A tyrosine on one of the target's strands is the most distinctive residue of this site, meeting both a loop and a helix of the starting binder. The target is an SbsA Ig-like domain-containing protein from Oscillospiraceae, and the sequence may represent just one of its domains. The binder is a 63-residue miniprotein with a short N-terminal strand and three helices. All structures and binding outcomes here are computed rather than measured.

Target sequence: MMLLITMAFVIPANAASTRAISVEPDINFDGTRATCSVLIFGDRTTDEIVATMELRQGGRLIDDWSASGYGILKISETATVARNTTYTLEIDYSINGVSKTPVSISRTNR

Starting binder: QRRRLAPPSEADNEAYERALSRARAGESPEERRRELERAYPVLRRIFEAQGVEFSPSYAERLV

This is the structural model for those sequences.
Amino acid sequence: MMLLITMAFVIPANAASTRAISVEPDINFDGTRATCSVLIFGDRTTDEIVATMELRQGGRLIDDWSASGYGILKISETATVARNTTYTLEIDYSINGVSKTPVSISRTNR
Amino acid sequence: QRRRLAPPSEADNEAYERALSRARAGESPEERRRELERAYPVLRRIFEAQGVEFSPSYAERLV
């Protein structure tokens, strides 16, 4: 009997989606200003998206930003940066309460 | 600035789902684009309720 209850926890994927269609981070440099952004598309407009966007120089945290929304989420913020320096933008996010593998990009401000 | 937002209404969610289903079901690229363009008003309403300025390129990513 107990094993049948365990099988009942296998919910069909279409009942409650936990995947994003896309996660699109970007860093755009203009002198000593960086515009850091992410656009996240859920599978359904009822998907709750929670995200934190972190900008790092090596291991040092420069700034971070968080937001939440439904179906689509956009974070766009600015930070002060140095020339000739490489930065990493990391996106930690969840869909309907399920944490996803973080996404990151690195760009160099010349 | 991003505060707690409300989820879309059930009616808007259903209209969104139907519009995307029609766009995905098109038999040619032109038919799919035409159906997607017909969905722009619903998609715009949902995106802007989440504080996201609508763009056709965003809609294209959903299909």

That tyrosine, target Y70, is contacted by binder P7, P8 and Q50. Binder F47, Q50 and V52 gather around target I72, while binder P8, N13, Y16 and I46 meet T45 in a target loop. Helix 3 lays Y58, R61 and L62 across target F41, with R61 also pairing with target E24. Each trial edits the baseline, the best design so far, and is judged against it.

## Trial 1: positions 8 and 58

P8→L/Y58→W likely disfavors complex formation. In the baseline, the loop proline rests against target T45 and Y70, and the helix 3 tyrosine covers target L39 and F41. The variant cannot be placed reliably, so its new contacts are unknown. Leucine may loosen the loop, or tryptophan may be too bulky for the patch.

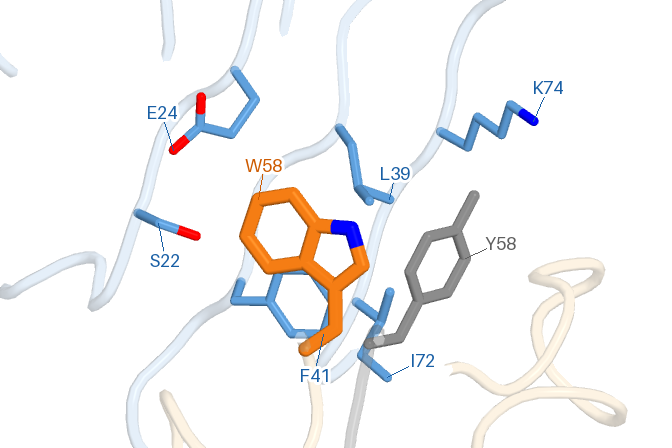
Y58→W near target L39 and F41, with the old side chain gray, the new one orange and target residues blue. Dashes in these pictures mark polar contacts in a single prediction; the text goes by what most predictions agree on, which may be fewer bonds.

## Trial 2: positions 2 and 7

For the R2→I/P7→G variant, the predicted affinity declines. Binder R2, on the strand, has no stable target contact, whereas P7 leans on target Y70. No dependable pose emerges. Glycine removes the contacting ring and makes the loop more flexible, a plausible cost, although the isoleucine may also contribute.

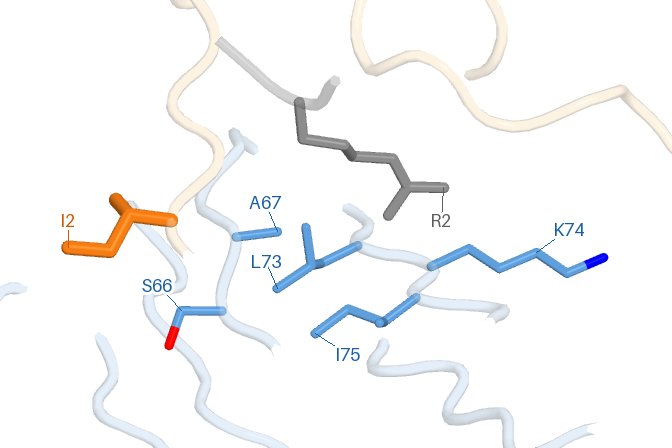
R2→I near target S66, A67 and K74, with the variant laid onto the earlier design's pose.

## Trial 3: positions 12 and 17

In a word, the prediction for D12→E/E17→Q is neutral. Position 12 in helix 1 makes no lasting contact with either acid. Binder E17 only grazes target R44, while its replacement hydrogen-bonds to the backbone of target D43. Binder E10 also gains a salt bridge to target R44, and binder N13 a bond to the target T45 backbone. Such polar contacts may do little more than replace bonds to water, and the baseline stays.

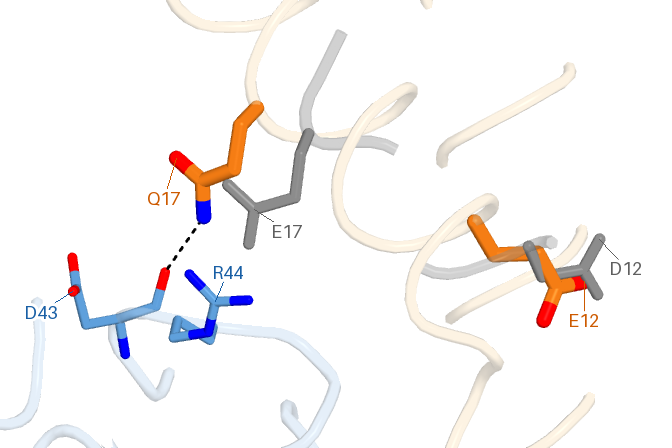
D12→E/E17→Q with target D43 and R44.

## Trial 4: positions 2 and 8

Swapping in R2→Y/P8→E is expected to leave a much weaker binder, and its placement is uncertain. Binder R2 has no steady contact to lose, but P8 lies against target T45 and Y70. A flexible, charged glutamate probably substitutes poorly for that compact nonpolar ring, though the tyrosine's share of the loss is unknown.

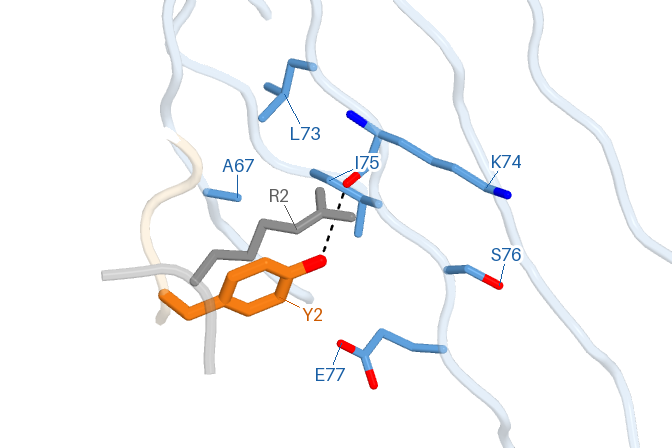
R2→Y near target A67, K74 and I75.

## Trial 5: positions 16 and 50

According to the structural model, Y16→L/Q50→F sharply decreases binding. Binder Y16 in helix 1 covers target T45. Q50 in helix 2 lies against target Y70 and I72 and hydrogen-bonds to the Y70 backbone. The variant has no trustworthy pose, but phenylalanine cannot supply that side-chain bond, and leucine offers the threonine a smaller surface.

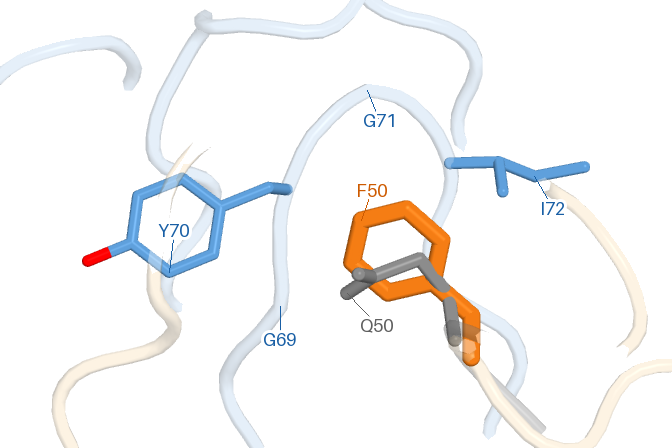
Q50→F near target Y70 and I72, with the variant laid onto the earlier design's pose.

## Trial 6: positions 16 and 61

Y16→N/R61→L likely disfavors complex formation. Asparagine removes the ring that meets target T45. Leucine removes the helix 3 charge that pairs with target E24, and is shorter than the arginine that lies along target F41. Either loss could matter, and the binding geometry is too uncertain to distinguish them.

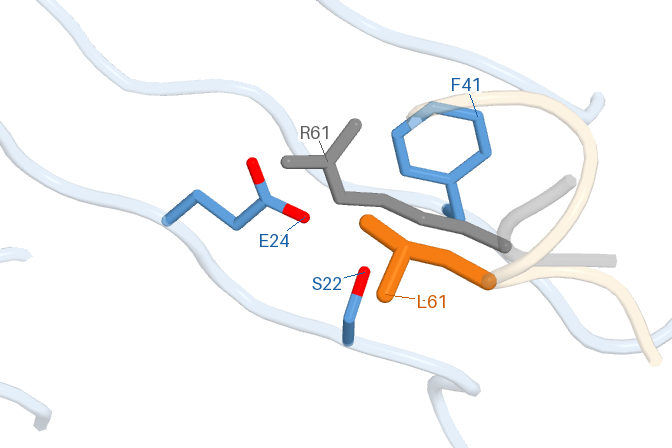
R61→L near target E24 and F41.

## Trial 7: positions 7 and 61

For the P7→F/R61→E variant, the computed affinity falls steeply, and no reliable arrangement is found. Glutamate replaces the partner of target E24 with a like charge, which would be expected to repel it. Phenylalanine simultaneously changes the size and flexibility of the loop residue beside target Y70, so the charge reversal cannot take sole blame.

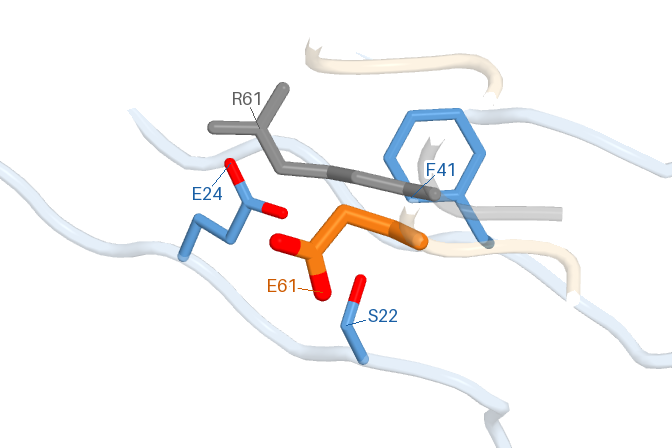
R61→E near target S22, E24 and F41.

## Trial 8: positions 5 and 7

In short, L5→F/P7→R is predicted to be far better, and it becomes the baseline. Binder L5 only brushes target S68, G69 and Y70, whereas F5 forms a backbone-to-backbone hydrogen bond with target S68. Binder R3 gains the same kind of bond with target S66. R7 keeps the proline's contact with target Y70, while binder P8 leaves target T45.

The binder's strand thus pairs with a target strand. Phenylalanine suits an extended backbone, and removing proline may free the adjoining loop to let the strands align, but neither edit is tested alone.

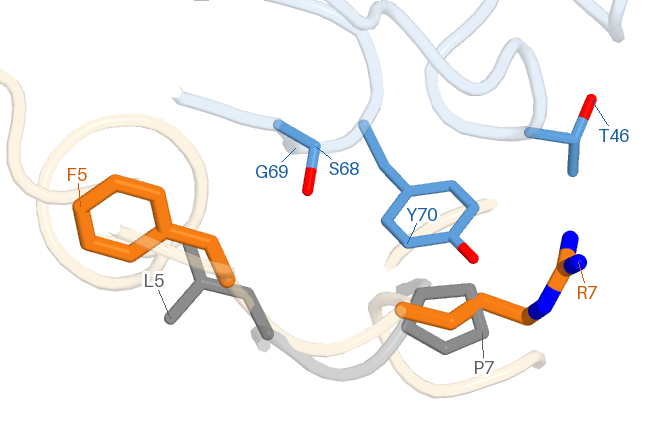
L5→F/P7→R beside target S68, G69 and Y70.

## Trial 9: positions 1 and 17

Swapping in Q1→M/E17→R is expected to weaken binding greatly. The terminal residue goes from skimming target W65 and S66 to resting on target E77. Binder R17, unlike the loosely engaged glutamate, forms a salt bridge with target D43, but also lies against the like-charged target R44. Binder P8, N13 and Y16 gain contacts with this target loop, while R3 and F5 lose their strand pairing. Repulsion and the lost pairing could both outweigh the additions.

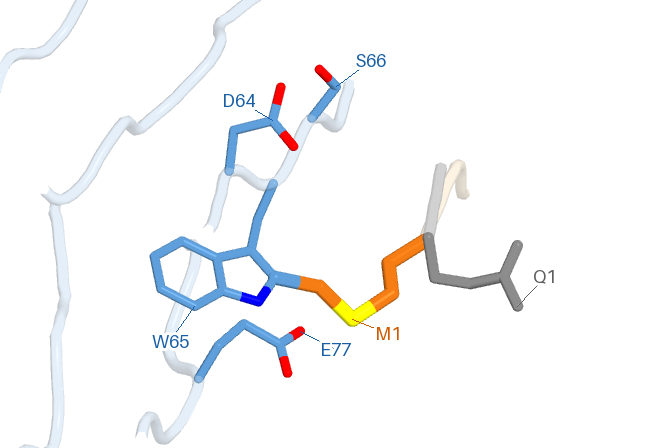
Q1→M near target W65, S66 and E77.

## Trial 10: positions 4 and 62

According to the model, R4→W/L62→E greatly decreases binding and leaves the pose unresolved. Binder R4 is in only marginal contact with target S68, while L62 lies on target F41. Glutamate would bring a charge against that nonpolar ring, and a bulky tryptophan might disturb the neighboring strand pairing.

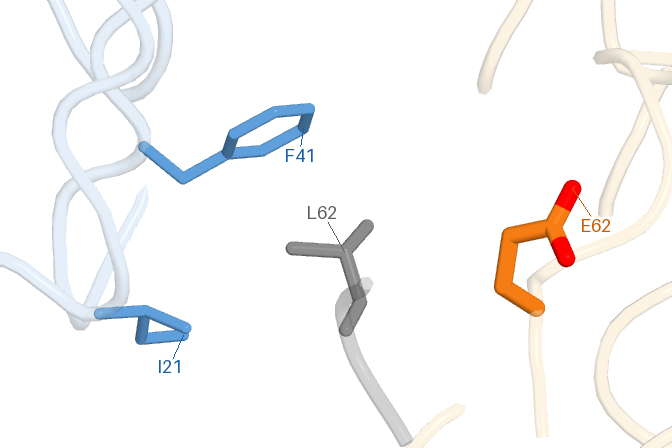
L62→E near target I21 and F41, with the variant laid onto the earlier design's pose.

## Trial 11: positions 2 and 52

R2→Q/V52→G likely disfavors complex formation strongly. Binder R2 hardly reaches target S66, but V52, in the loop after helix 2, helps enclose target I72. The variant has no convincing placement. Glycine presumably uncovers part of the isoleucine and loosens the loop, although an effect of the glutamine cannot be excluded.

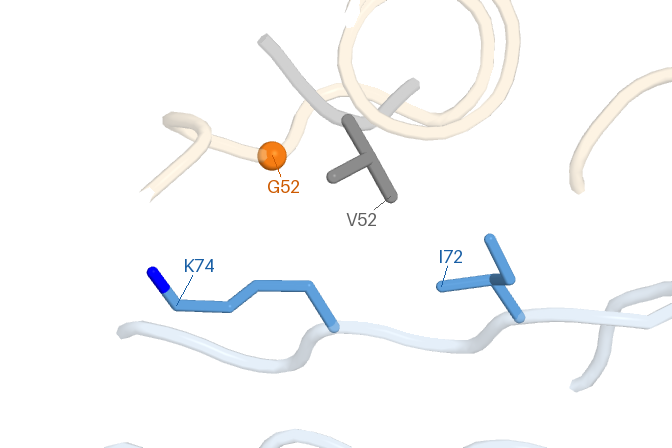
V52→G near target I72 and K74.

## Trial 12: positions 7 and 37

For the R7→P/E37→R variant, the predicted affinity drops sharply. The restored proline contacts target Y70 as arginine does, and position 37 in helix 2 has no steady target contact before or after. The contacts therefore do not explain the result. Proline may strain the loop, or the charge reversal may unsettle the binder itself.

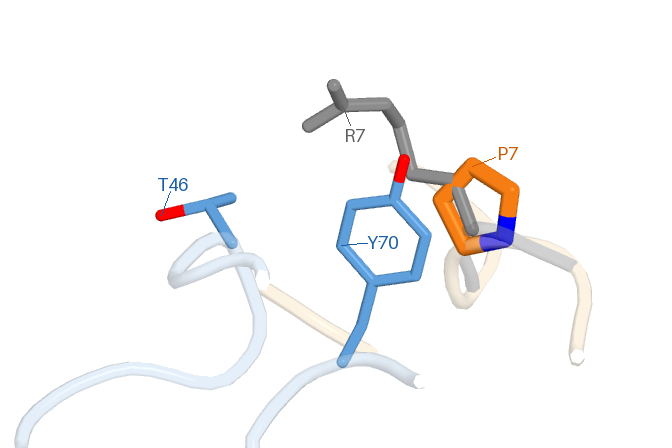
R7→P beside target T46 and Y70.

## Trial 13: positions 7 and 13

The one-word prediction for R7→S/N13→D is worse. Serine still touches target Y70. In helix 1, D13 keeps the asparagine's hydrogen bond to target T45 and contact with target T46, adding a bond to the T45 backbone and a salt bridge to target R44. Binder P8 and E17 also settle against that loop. However, binder R3 and F5 lose their backbone bonds, suggesting that a richer loop interface does not compensate for an unpaired strand.

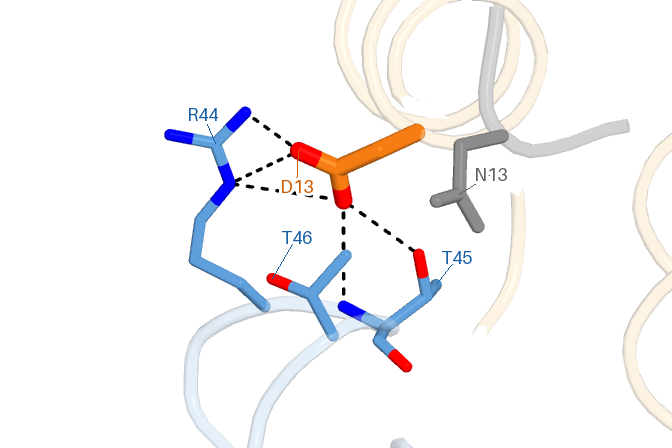
N13→D with target R44, T45 and T46.

## Trial 14: positions 7 and 61

Swapping in R7→I/R61→K is expected to give a far weaker binder. Isoleucine retains the contact with target Y70, and lysine preserves both the salt bridge to target E24 and the contact with target F41. Binder P8 returns to target T45, and binder F47 reaches target F41. The likelier cost lies in the strand, where binder R3 bonds to the backbone of target K74 and the pairing with target S66 and S68 disappears.

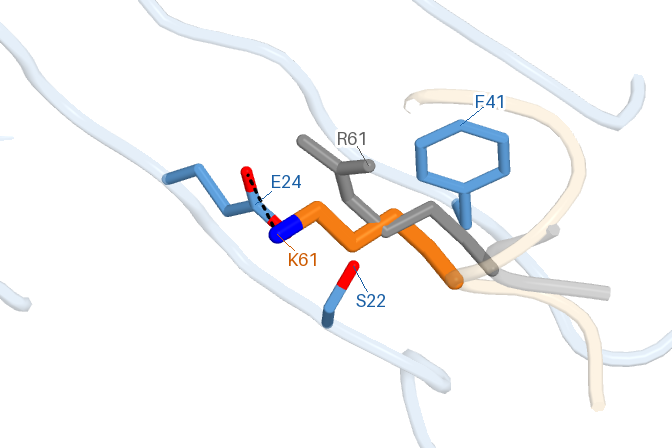
R61→K with target E24 and F41.

## Trial 15: positions 5 and 58

According to the structural model, F5→L/Y58→S markedly decreases binding, and the binder cannot be positioned with confidence. Leucine reverts the residue whose backbone pairs with target S68, while serine is too small to replace the ring over target L39 and F41. Because that ring is lost too, the trial does not establish how much F5 contributes.

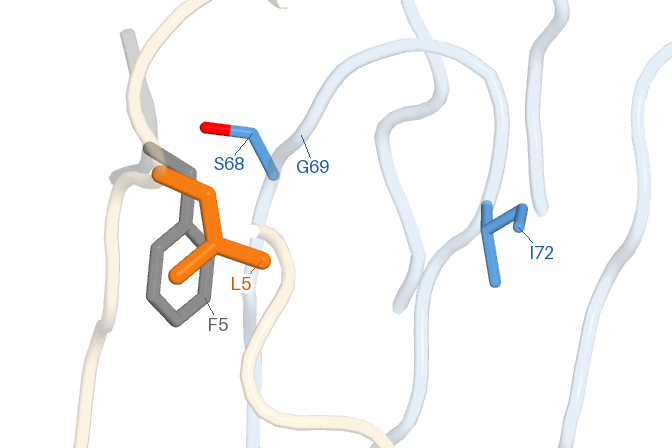
F5→L near target S68, G69 and I72.

## Trial 16: positions 13 and 50

N13→G/Q50→E likely disfavors complex formation by a wide margin, with no credible pose. Glycine removes the side chain that meets target T45 and T46, and may destabilize helix 1. Glutamate matches glutamine's shape but cannot donate a side-chain hydrogen bond, and it would place a charge against target Y70 and I72.

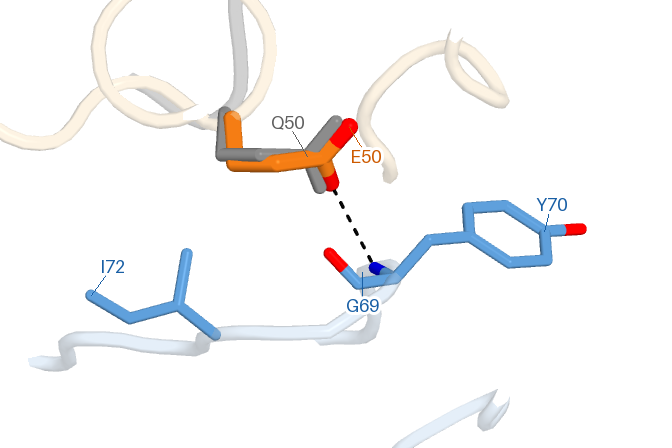
Q50→E near target G69, Y70 and I72.

## Trial 17: positions 17 and 47

For the E17→D/F47→Y variant, the predicted affinity improves, making it the new baseline. Where glutamate only grazes target R44 and T45, the shorter aspartate forms a salt bridge with R44. Y47 in helix 2 keeps an aromatic ring against target I72, and the strand pairing survives. The salt bridge is the visible gain, though the added hydroxyl may also help.

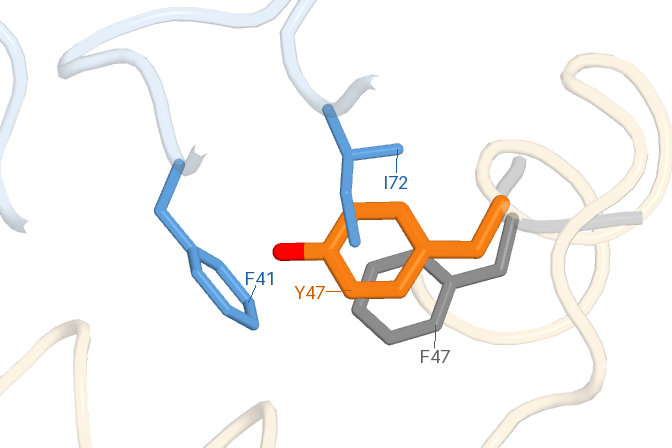
F47→Y near target F41 and I72.

## Trial 18: positions 17 and 53

Put briefly, D17→L/E53→Y is predicted to be far worse. Leucine still touches target R44 but cannot pair with its charge, and loop position 53 has no stable target contact in either form. Binder R7 gains a hydrogen bond and contact with target T46, and binder P8 returns to target T45. R3 and F5 again lose their backbone bonds, so the decline may reflect both the missing salt bridge and the unpaired strand.

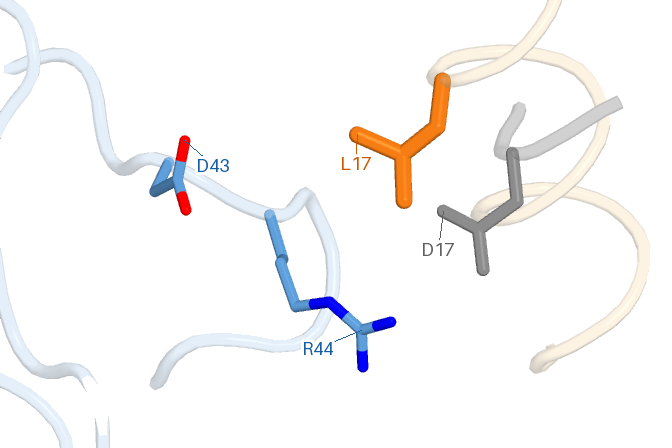
D17→L near target D43 and R44.

## What the predictions favor

The best design comes from trial 17 and carries L5→F/P7→R/E17→D/F47→Y. It is predicted to bind far better than the starting design, and its interface is modelled with confidence.

Final binder: QRRRFARPSEADNEAYDRALSRARAGESPEERRRELERAYPVLRRIYEAQGVEFSPSYAERLV

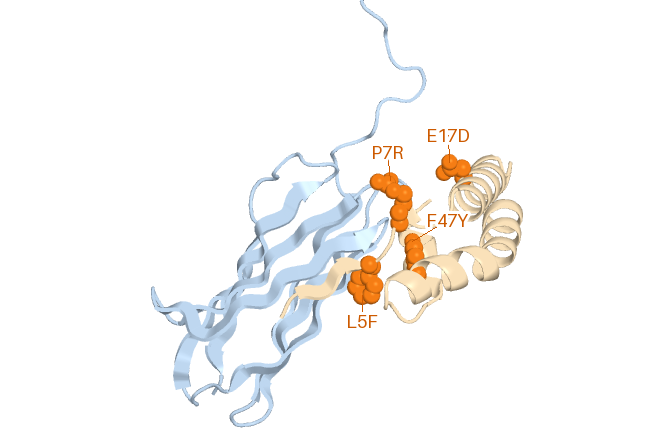
The whole final complex, with the target pale blue, the binder pale orange and side chains that differ from the start shown as orange spheres.

The predictions favor an N-terminal strand whose backbone, at binder Q1, R3 and F5, pairs with target S66 and S68. Every variant seen to trade this pairing for other contacts fares worse. Phenylalanine at binder position 5 with arginine at 7 is the favored combination, though edits always come in pairs and individual preferences remain inferences.

Around target Y70 and I72, the models favor binder P8, a hydrogen-bonding glutamine at 50, an aromatic ring at 47 and a nonpolar side chain at 52. The target loop from D43 to T46 is served by binder N13, Y16 and I46, with a short acid at 17 facing target R44. On helix 3, tyrosine at 58 covers target L39 and F41, and arginine at 61 complements target E24.

The predictions argue against like charges beside target E24 or R44, acids against its nonpolar patches, and glycine or serine in place of side chains that cover its surface. They also give little support to adding polar contacts with the target loop at the expense of the strand pairing.